Designing a nanobody against an actinomycete antibiotic biosynthesis monooxygenase

The target is an antibiotic biosynthesis monooxygenase from Actinomycetes, possibly a single domain of it: MSIVLLVEYTPLEGKKDELLEALTSGAAAVHAEAGCEKYAFHSTKEKVYLIESWADKDALEAHANGEPIKALRAATQDLLAEQASITPLRPAPSGDPQKGTI

The starting binder is a nanobody of 117 residues: QVQLQESGGGLVQAGGSLRLSCAASGSIDDFLQMGWYRQAPGKQRELVAVIIVAFKRYADSVKGRFTISRDNAKNTVYLQMDSLRPEDTAVYYCNAIPYDDNLDEYWGQGTQVTVSS

Predicted starting complex, target first:
Amino acid sequence: MSIVLLVEYTPLEGKKDELLEALTSGAAAVHAEAGCEKYAFHSTKEKVYLIESWADKDALEAHANGEPIKALRAATQDLLAEQASITPLRPAPSGDPQKGTI
Amino acid sequence: QVQLQESGGGLVQAGGSLRLSCAASGSIDDFLQMGWYRQAPGKQRELVAVIIVAFKRYADSVKGRFTISRDNAKNTVYLQMDSLRPEDTAVYYCNAIPYDDNLDEYWGQGTQVTVSS
Repeated sequence: MSIVLLVEYTPLEGKKDELLEALTSGAAAVHAEAGCEKYAFHSTKEKVYLIESWADKDALEAHANGEPIKALRAATQDLLAEQASITPLRPAPSGDPQKGTI
Repeated sequence: QVQLQESGGGLVQAGGSLRLSCAASGSIDDFLQMGWYRQAPGKQRELVAVIIVAFKRYADSVKGRFTISRDNAKNTVYLQMDSLRPEDTAVYYCNAIPYDDNLDEYWGQGTQVTVSS
């Protein structure tokens, strides 16, 4: 069963665009990881959000210990006002299977 | 299902240390998230520390003083609390979310930590 995470990044004042650039520049390496189903960034004026989906526990654990995420954390740690907030999400499939499921 | 049992609470003087343990038992043996919350009298329950997969996160008020860790072989999460302050006085609750479709949250009964000045 897929594992879905919502991540909220709080940038330091004035650093949101730099943070978003650093995060998005590393996305292709994450997309290449086995079991990566979604890894997609969004933003508001103040914050950056990541929605990620992993095929199973093993894929997510490999990602969490992998070099792509280590590089992203190193590139972004000084751009954050606080640690990223991670919220596991339960899918609620609805309507069209492709449009109503991540 | 899952039962969570906290231990290690007690009375300690300011500046002292305690180590909390929370052992998970039952039919589920893998957890996406394990962590600690606390509730002081008259206050809302607040996050203290959590491990989500391999990532650790701490409340600002405890960074540098508290350390969360897991022993996967024992299905146990720990909170090492150093440089304790009277403001750390609270009931500490273990929380866990298994790898399952429902993301059910499980809570322990809580263990009292009292820090005297």

The site on the target spans helical residues K57, L60, E61, A64, N65 and R73, strand residues I3, L5, S85, I86 and P88, and loop residues Q83, A84, L89, R90 and P91. Numbering is sequential along each chain and follows no antibody scheme. Every structure and binding effect here is computed, and none is measured. Each design is made from, and compared with, the best one so far, called the parent sequence.

We begin in the binder's CDR2 with Y58F. Y58 makes a backbone hydrogen bond to target Q83. Where does this design stand relative to the parent sequence?

Prediction: About level, so the starting sequence stays. F58 makes the same bond, which has no need of the tyrosine hydroxyl.

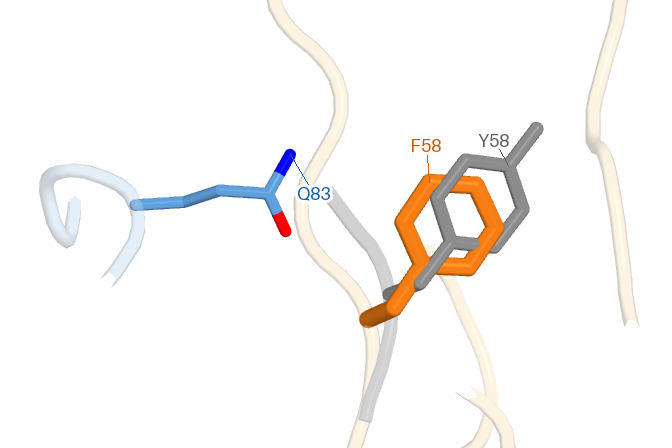
Y58F beside target Q83, with the old side chain gray, the new one orange and target residues blue, as in all the close-ups. These views use one predicted model apiece and draw its polar contacts as dashes; the text follows the consensus of the predictions, so the two can differ.

Now take D30N with F55S. In CDR1, D30 forms a salt bridge with target K57, while in CDR2, F55 rests against target A64, I69, R73 and I86. Should we expect a boost in binding?

Prediction: No, expect little difference, and the parent sequence stays. N30 still touches target K57 without the salt bridge, and S55 only grazes I86. The contacts do not explain why these losses cost so little.

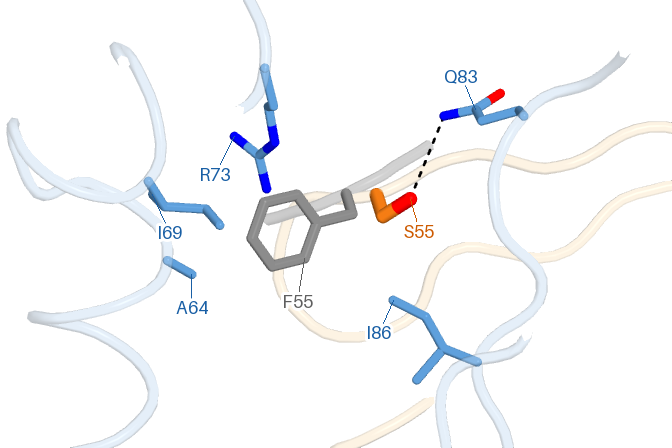
F55S with target A64, I69, R73, Q83 and I86.

F55L alone puts a branched aliphatic side chain in place of that same ring. What happens to binding?

Prediction: Decline, so F55 stays. Of the ring's partners, L55 keeps only A64. Neighboring contacts rearrange, and binder Y99 loses its hydrogen bond to target E61. Since serine was tolerated alongside D30N, this wider disturbance may matter more than the missing ring.

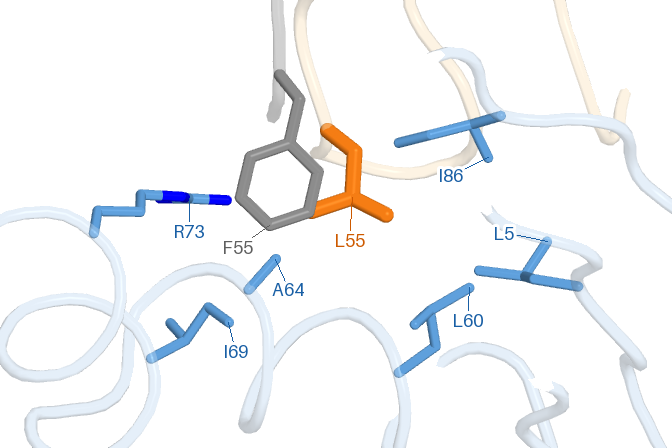
F55L with target L5, L60, A64, I69, R73 and I86.

F55W offers the same patch a larger ring. Would you expect it to help the binder engage?

Prediction: No, engagement seems unaffected, and the change is dropped. W55 lies against target A64, R73 and I86 but misses I69, so the extra bulk apparently finds nothing more to grip.

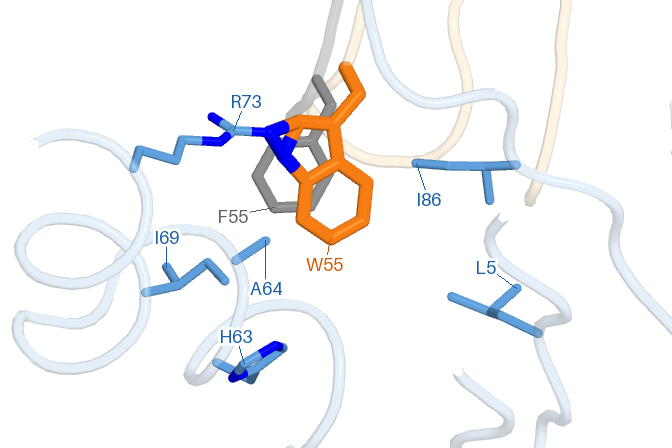
F55W with target L5, H63, A64, I69, R73 and I86.

Consider L32I with R57K. In CDR1, L32 sits against target P88, and in CDR2, binder R57 lies along target Q83 and S85. Where does this pair stand against the parent sequence?

Prediction: Ahead, and both changes are carried forward. I32 keeps the contact with P88, while binder K57 touches Q83 and gains a hydrogen bond to S85. That bond could be the reason, but the design cannot separate the two changes.

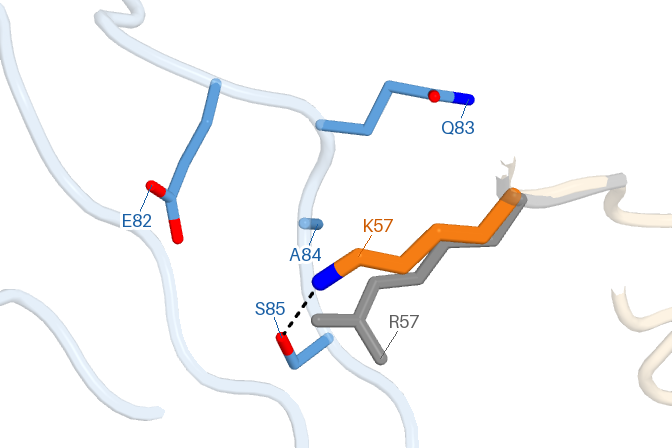
R57K with target E82, Q83, A84 and S85.

F55Y adds a hydroxyl to the ring that meets target A64, I69, R73 and I86. Should we expect a boost?

Prediction: Yes, a boost is likely, and Y55 joins the parent sequence. It lies against R73, A84 and I86 and hydrogen bonds to the backbone of A84. The hydroxyl probably supplies a polar anchor worth more than the lost contacts with A64 and I69.

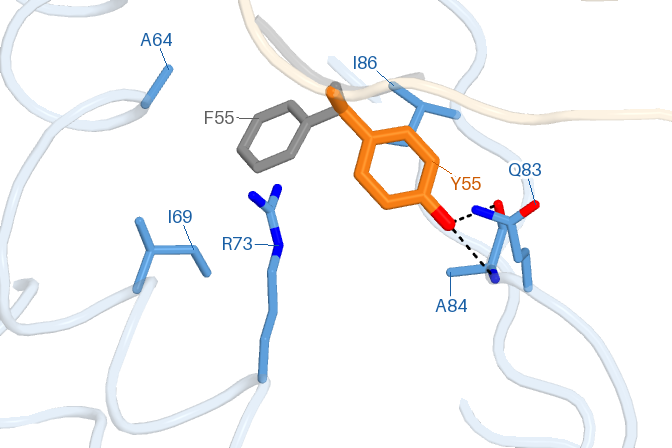
F55Y with target A64, I69, R73, Q83, A84 and I86.

Next come D30V and Y55W together. D30 pairs with target K57, though it also sits near the like charge of E61, and Y55 bonds to the backbone of A84. What is the consequence?

Prediction: Decline, and neither change is kept. V30 touches target K57 but cannot form a salt bridge. W55 covers A64, I69, R73 and I86 without the bond to A84. Either lost polar interaction could be responsible.

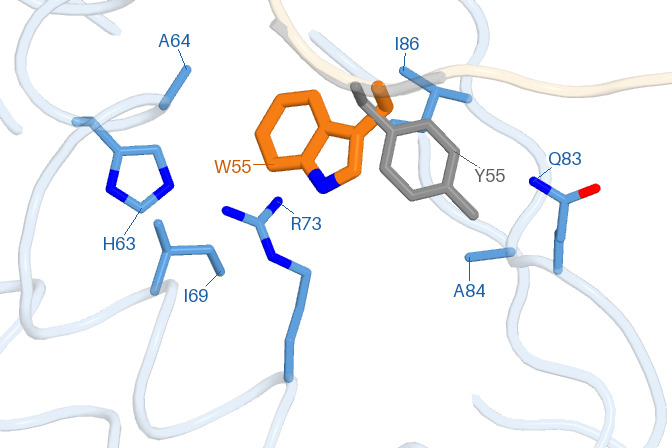
Y55W with target H63, A64, I69, R73, Q83, A84 and I86.

In CDR3, D101L replaces a charged residue that touches target M1 with a hydrophobic one. Would you expect this to help engagement?

Prediction: Yes, it should help, and L101 is carried forward. It takes over the contacts with target P88, L89 and R90 from binder L103 and makes a backbone hydrogen bond to R90. Binder D104 also gains a salt bridge with R90. Leucine appears to suit the nonpolar parts of this stretch, letting the loop settle differently.

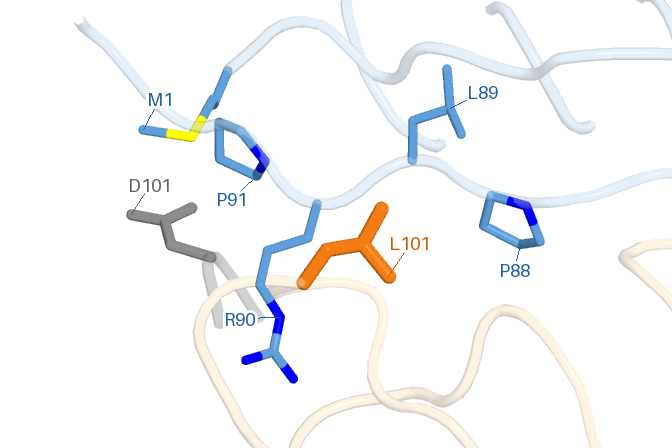
D101L with target M1, P88, L89, R90 and P91.

Now combine Y58R with L101I. Y58 bonds through its backbone to target Q83, and L101 rests on P88, L89 and R90. Where does this design stand?

Prediction: Far behind, so the parent sequence stays. R58 hardly reaches Q83. I101 keeps the backbone bond to R90 but leaves P88 and L89 for M1 and P91, and the salt bridge from binder D104 disappears. Branching nearer the backbone may seat CDR3 poorly, though the arginine could share the blame.

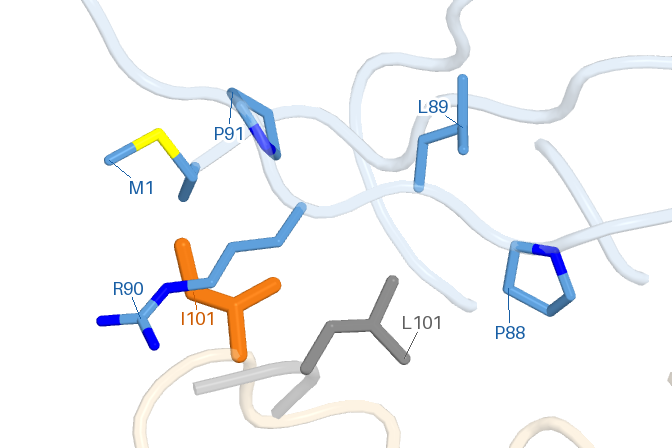
L101I with target M1, P88, L89, R90 and P91.

D30L with D104R alters two acidic binder residues, which pair with target K57 and R90 respectively. Should we expect a boost?

Prediction: No, expect a large decline, and both aspartates stay. L30 merely touches target K57, R104 finds no stable partner, and binder K57 loses its bond to S85. Removing both salt bridges while placing a positive charge near R90 is a plausible cause, with each change's share unknown.

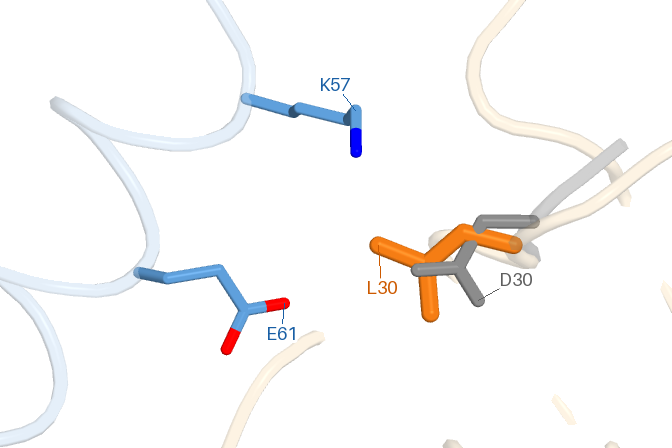
D30L with target K57 and E61.

I32A trims the binder side chain that rests on target P88 to a methyl group. What follows?

Prediction: Decline, and a steep one, so I32 stays. A32 still touches P88, but the binder shifts. Its I52 and V53 move onto P88, and V53 leaves target E61 and A64. Position 32 may act as a spacer that needs enough bulk to hold CDR2 in place.

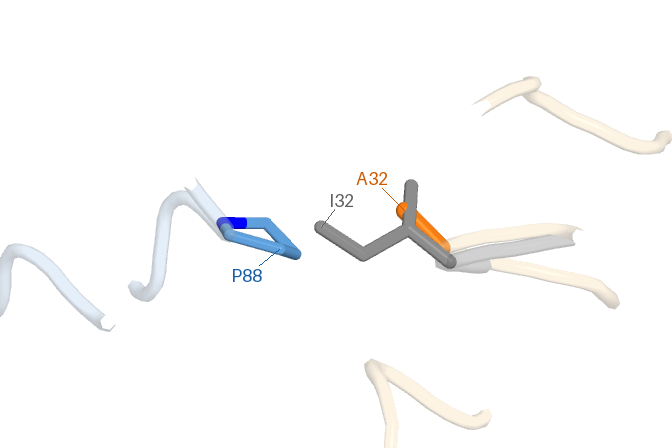
I32A with target P88, the old binder laid onto the new pose.

I32L with K57R restores the binder's original residues at these positions, where I32 meets target P88 and binder K57 bonds to S85. Would you expect this to help?

Prediction: No, engagement seems about the same, and the parent sequence stays. L32 keeps P88, and R57 touches Q83 and S85 without the hydrogen bond. The earlier advantage of isoleucine and lysine does not show now that Y55 and L101 are present, so it may depend on context.

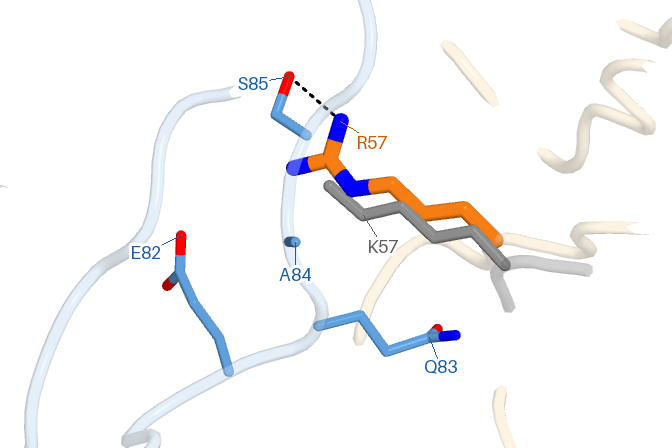
K57R with target E82, Q83, A84 and S85.

A54H enlarges a small CDR2 residue that touches target A64. Where does it stand relative to the parent sequence?

Prediction: About level, and it is not kept. H54 retains A64 and adds a hydrogen bond to target N65. Such a bond may do little more than replace one to water.

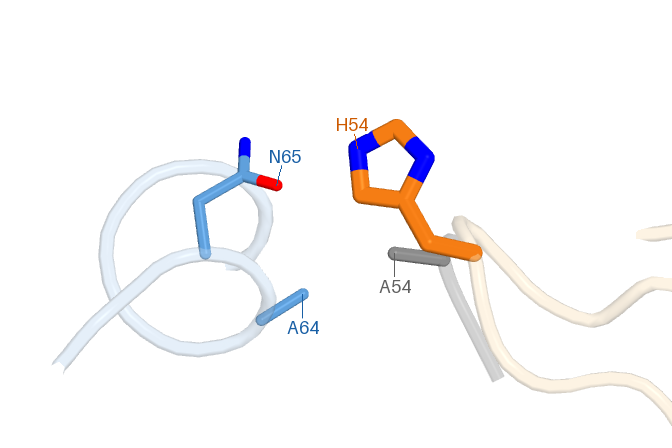
A54H with target A64 and N65.

Y58H puts a smaller, polar ring on the binder residue whose backbone bonds to target Q83. Should we expect a boost?

Prediction: No, expect much the same, and Y58 stays. H58 preserves the backbone bond. Elsewhere, binder D30 loses its salt bridge while binder D29 gains a backbone bond to target K57, suggesting that this salt bridge is not indispensable.

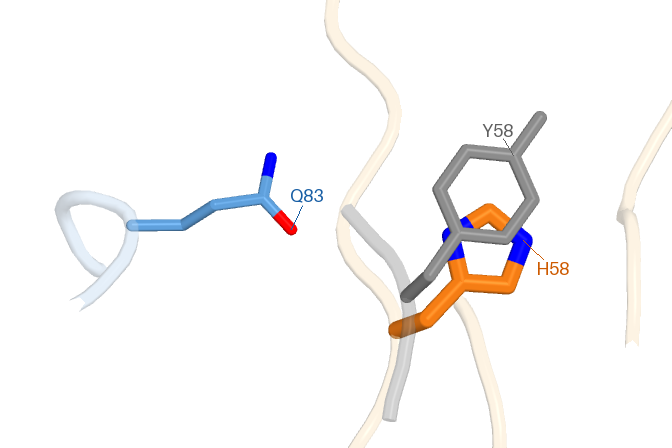
Y58H with target Q83.

I32V removes one carbon from the binder side chain facing target P88. What is the effect on binding?

Prediction: Negligible, so I32 stays. V32 still rests on P88 and apparently provides the bulk that alanine lacks.

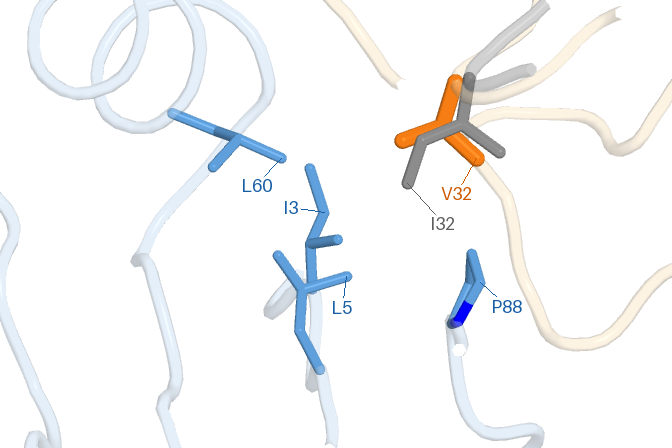
I32V with target I3, L5, L60 and P88.

In CDR3, N102G removes a side chain from a residue that only brushes target R90 and P91. Would you expect it to help?

Prediction: No, engagement seems unaffected, and N102 stays. G102 has no lasting contact with the target, but there was probably little to lose.

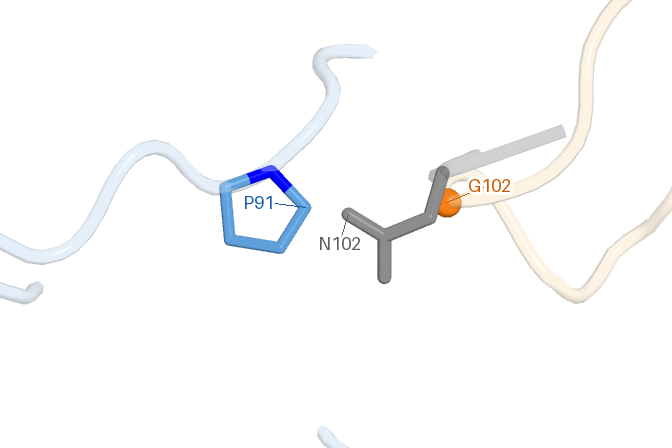
N102G with target P91.

Y58V replaces the ring with a short, branched side chain at the binder position bonded to target Q83. Where does this design stand?

Prediction: About level, and the parent sequence stays. V58 only skims Q83, while binder K57 gains a hydrogen bond to the backbone of Q83, which may compensate.

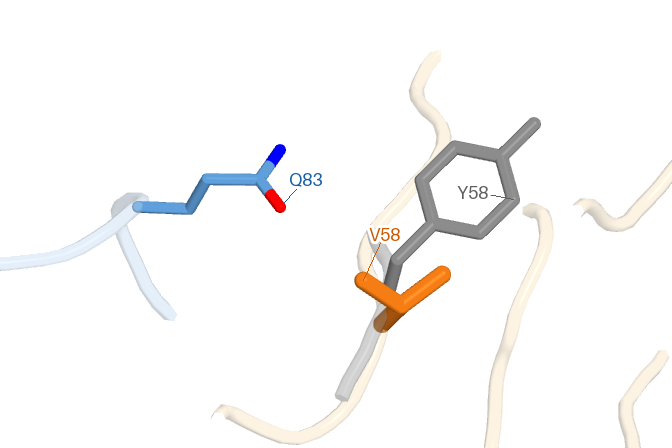
Y58V with target Q83.

D30Y places an aromatic ring where the binder's aspartate pairs with target K57, close to E61. Should we expect a boost?

Prediction: No, expect a decline, so D30 stays. Y30 touches target K57 and E61 and hydrogen bonds to D58, and binder D29 takes over the salt bridge. Yet binder K57 loses its bond to S85, and binder D104 its salt bridge with R90. The local gains seem to come at the expense of the fit elsewhere.

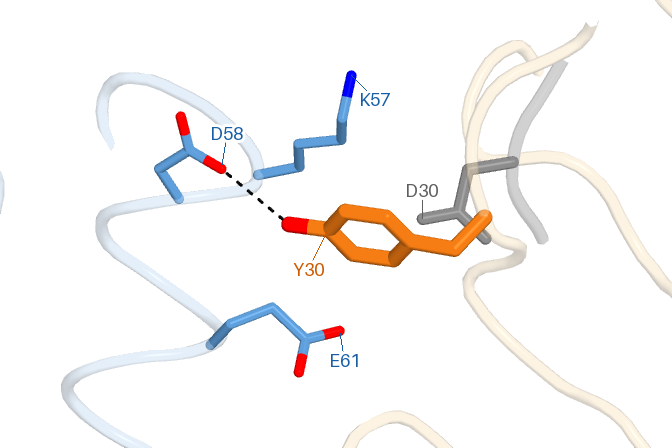
D30Y with target K57, D58 and E61.

The best design overall carries L32I, F55Y, R57K and D101L: QVQLQESGGGLVQAGGSLRLSCAASGSIDDFIQMGWYRQAPGKQRELVAVIIVAYKKYADSVKGRFTISRDNAKNTVYLQMDSLRPEDTAVYYCNAIPYDLNLDEYWGQGTQVTVSS

It is predicted to bind far better than the starting nanobody, although confidence in the modelled interface is only moderate.

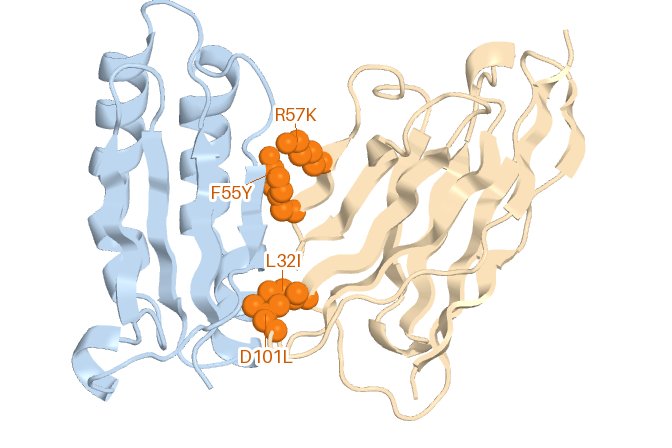
The whole final complex, with the target pale blue, the binder pale orange and the side chains that differ from the start as orange spheres.

What, then, does this target want from a binder? The predictions favor tyrosine at binder position 55, resting on target R73 and I86 and bonding to the backbone of A84, and leucine at 101, covering target P88, L89 and R90. They favor a medium aliphatic side chain at 32 against P88, and aspartates at 30 and 104 facing target K57 and R90. Binder I52, V53 and Y99 also carry the interface, against the target's strands and helix, but are never varied.

Binder position 57 accepts lysine or arginine in the improved design, and modelled binding hardly moves with histidine at 54, glycine at 102, or phenylalanine, histidine or valine at 58. The predictions argue against alanine at 32, leucine at 55 and tyrosine at 30, and against the pairs D30V with Y55W, Y58R with L101I, and D30L with D104R. They favor a new contact when the rest of the interface stays well seated around it.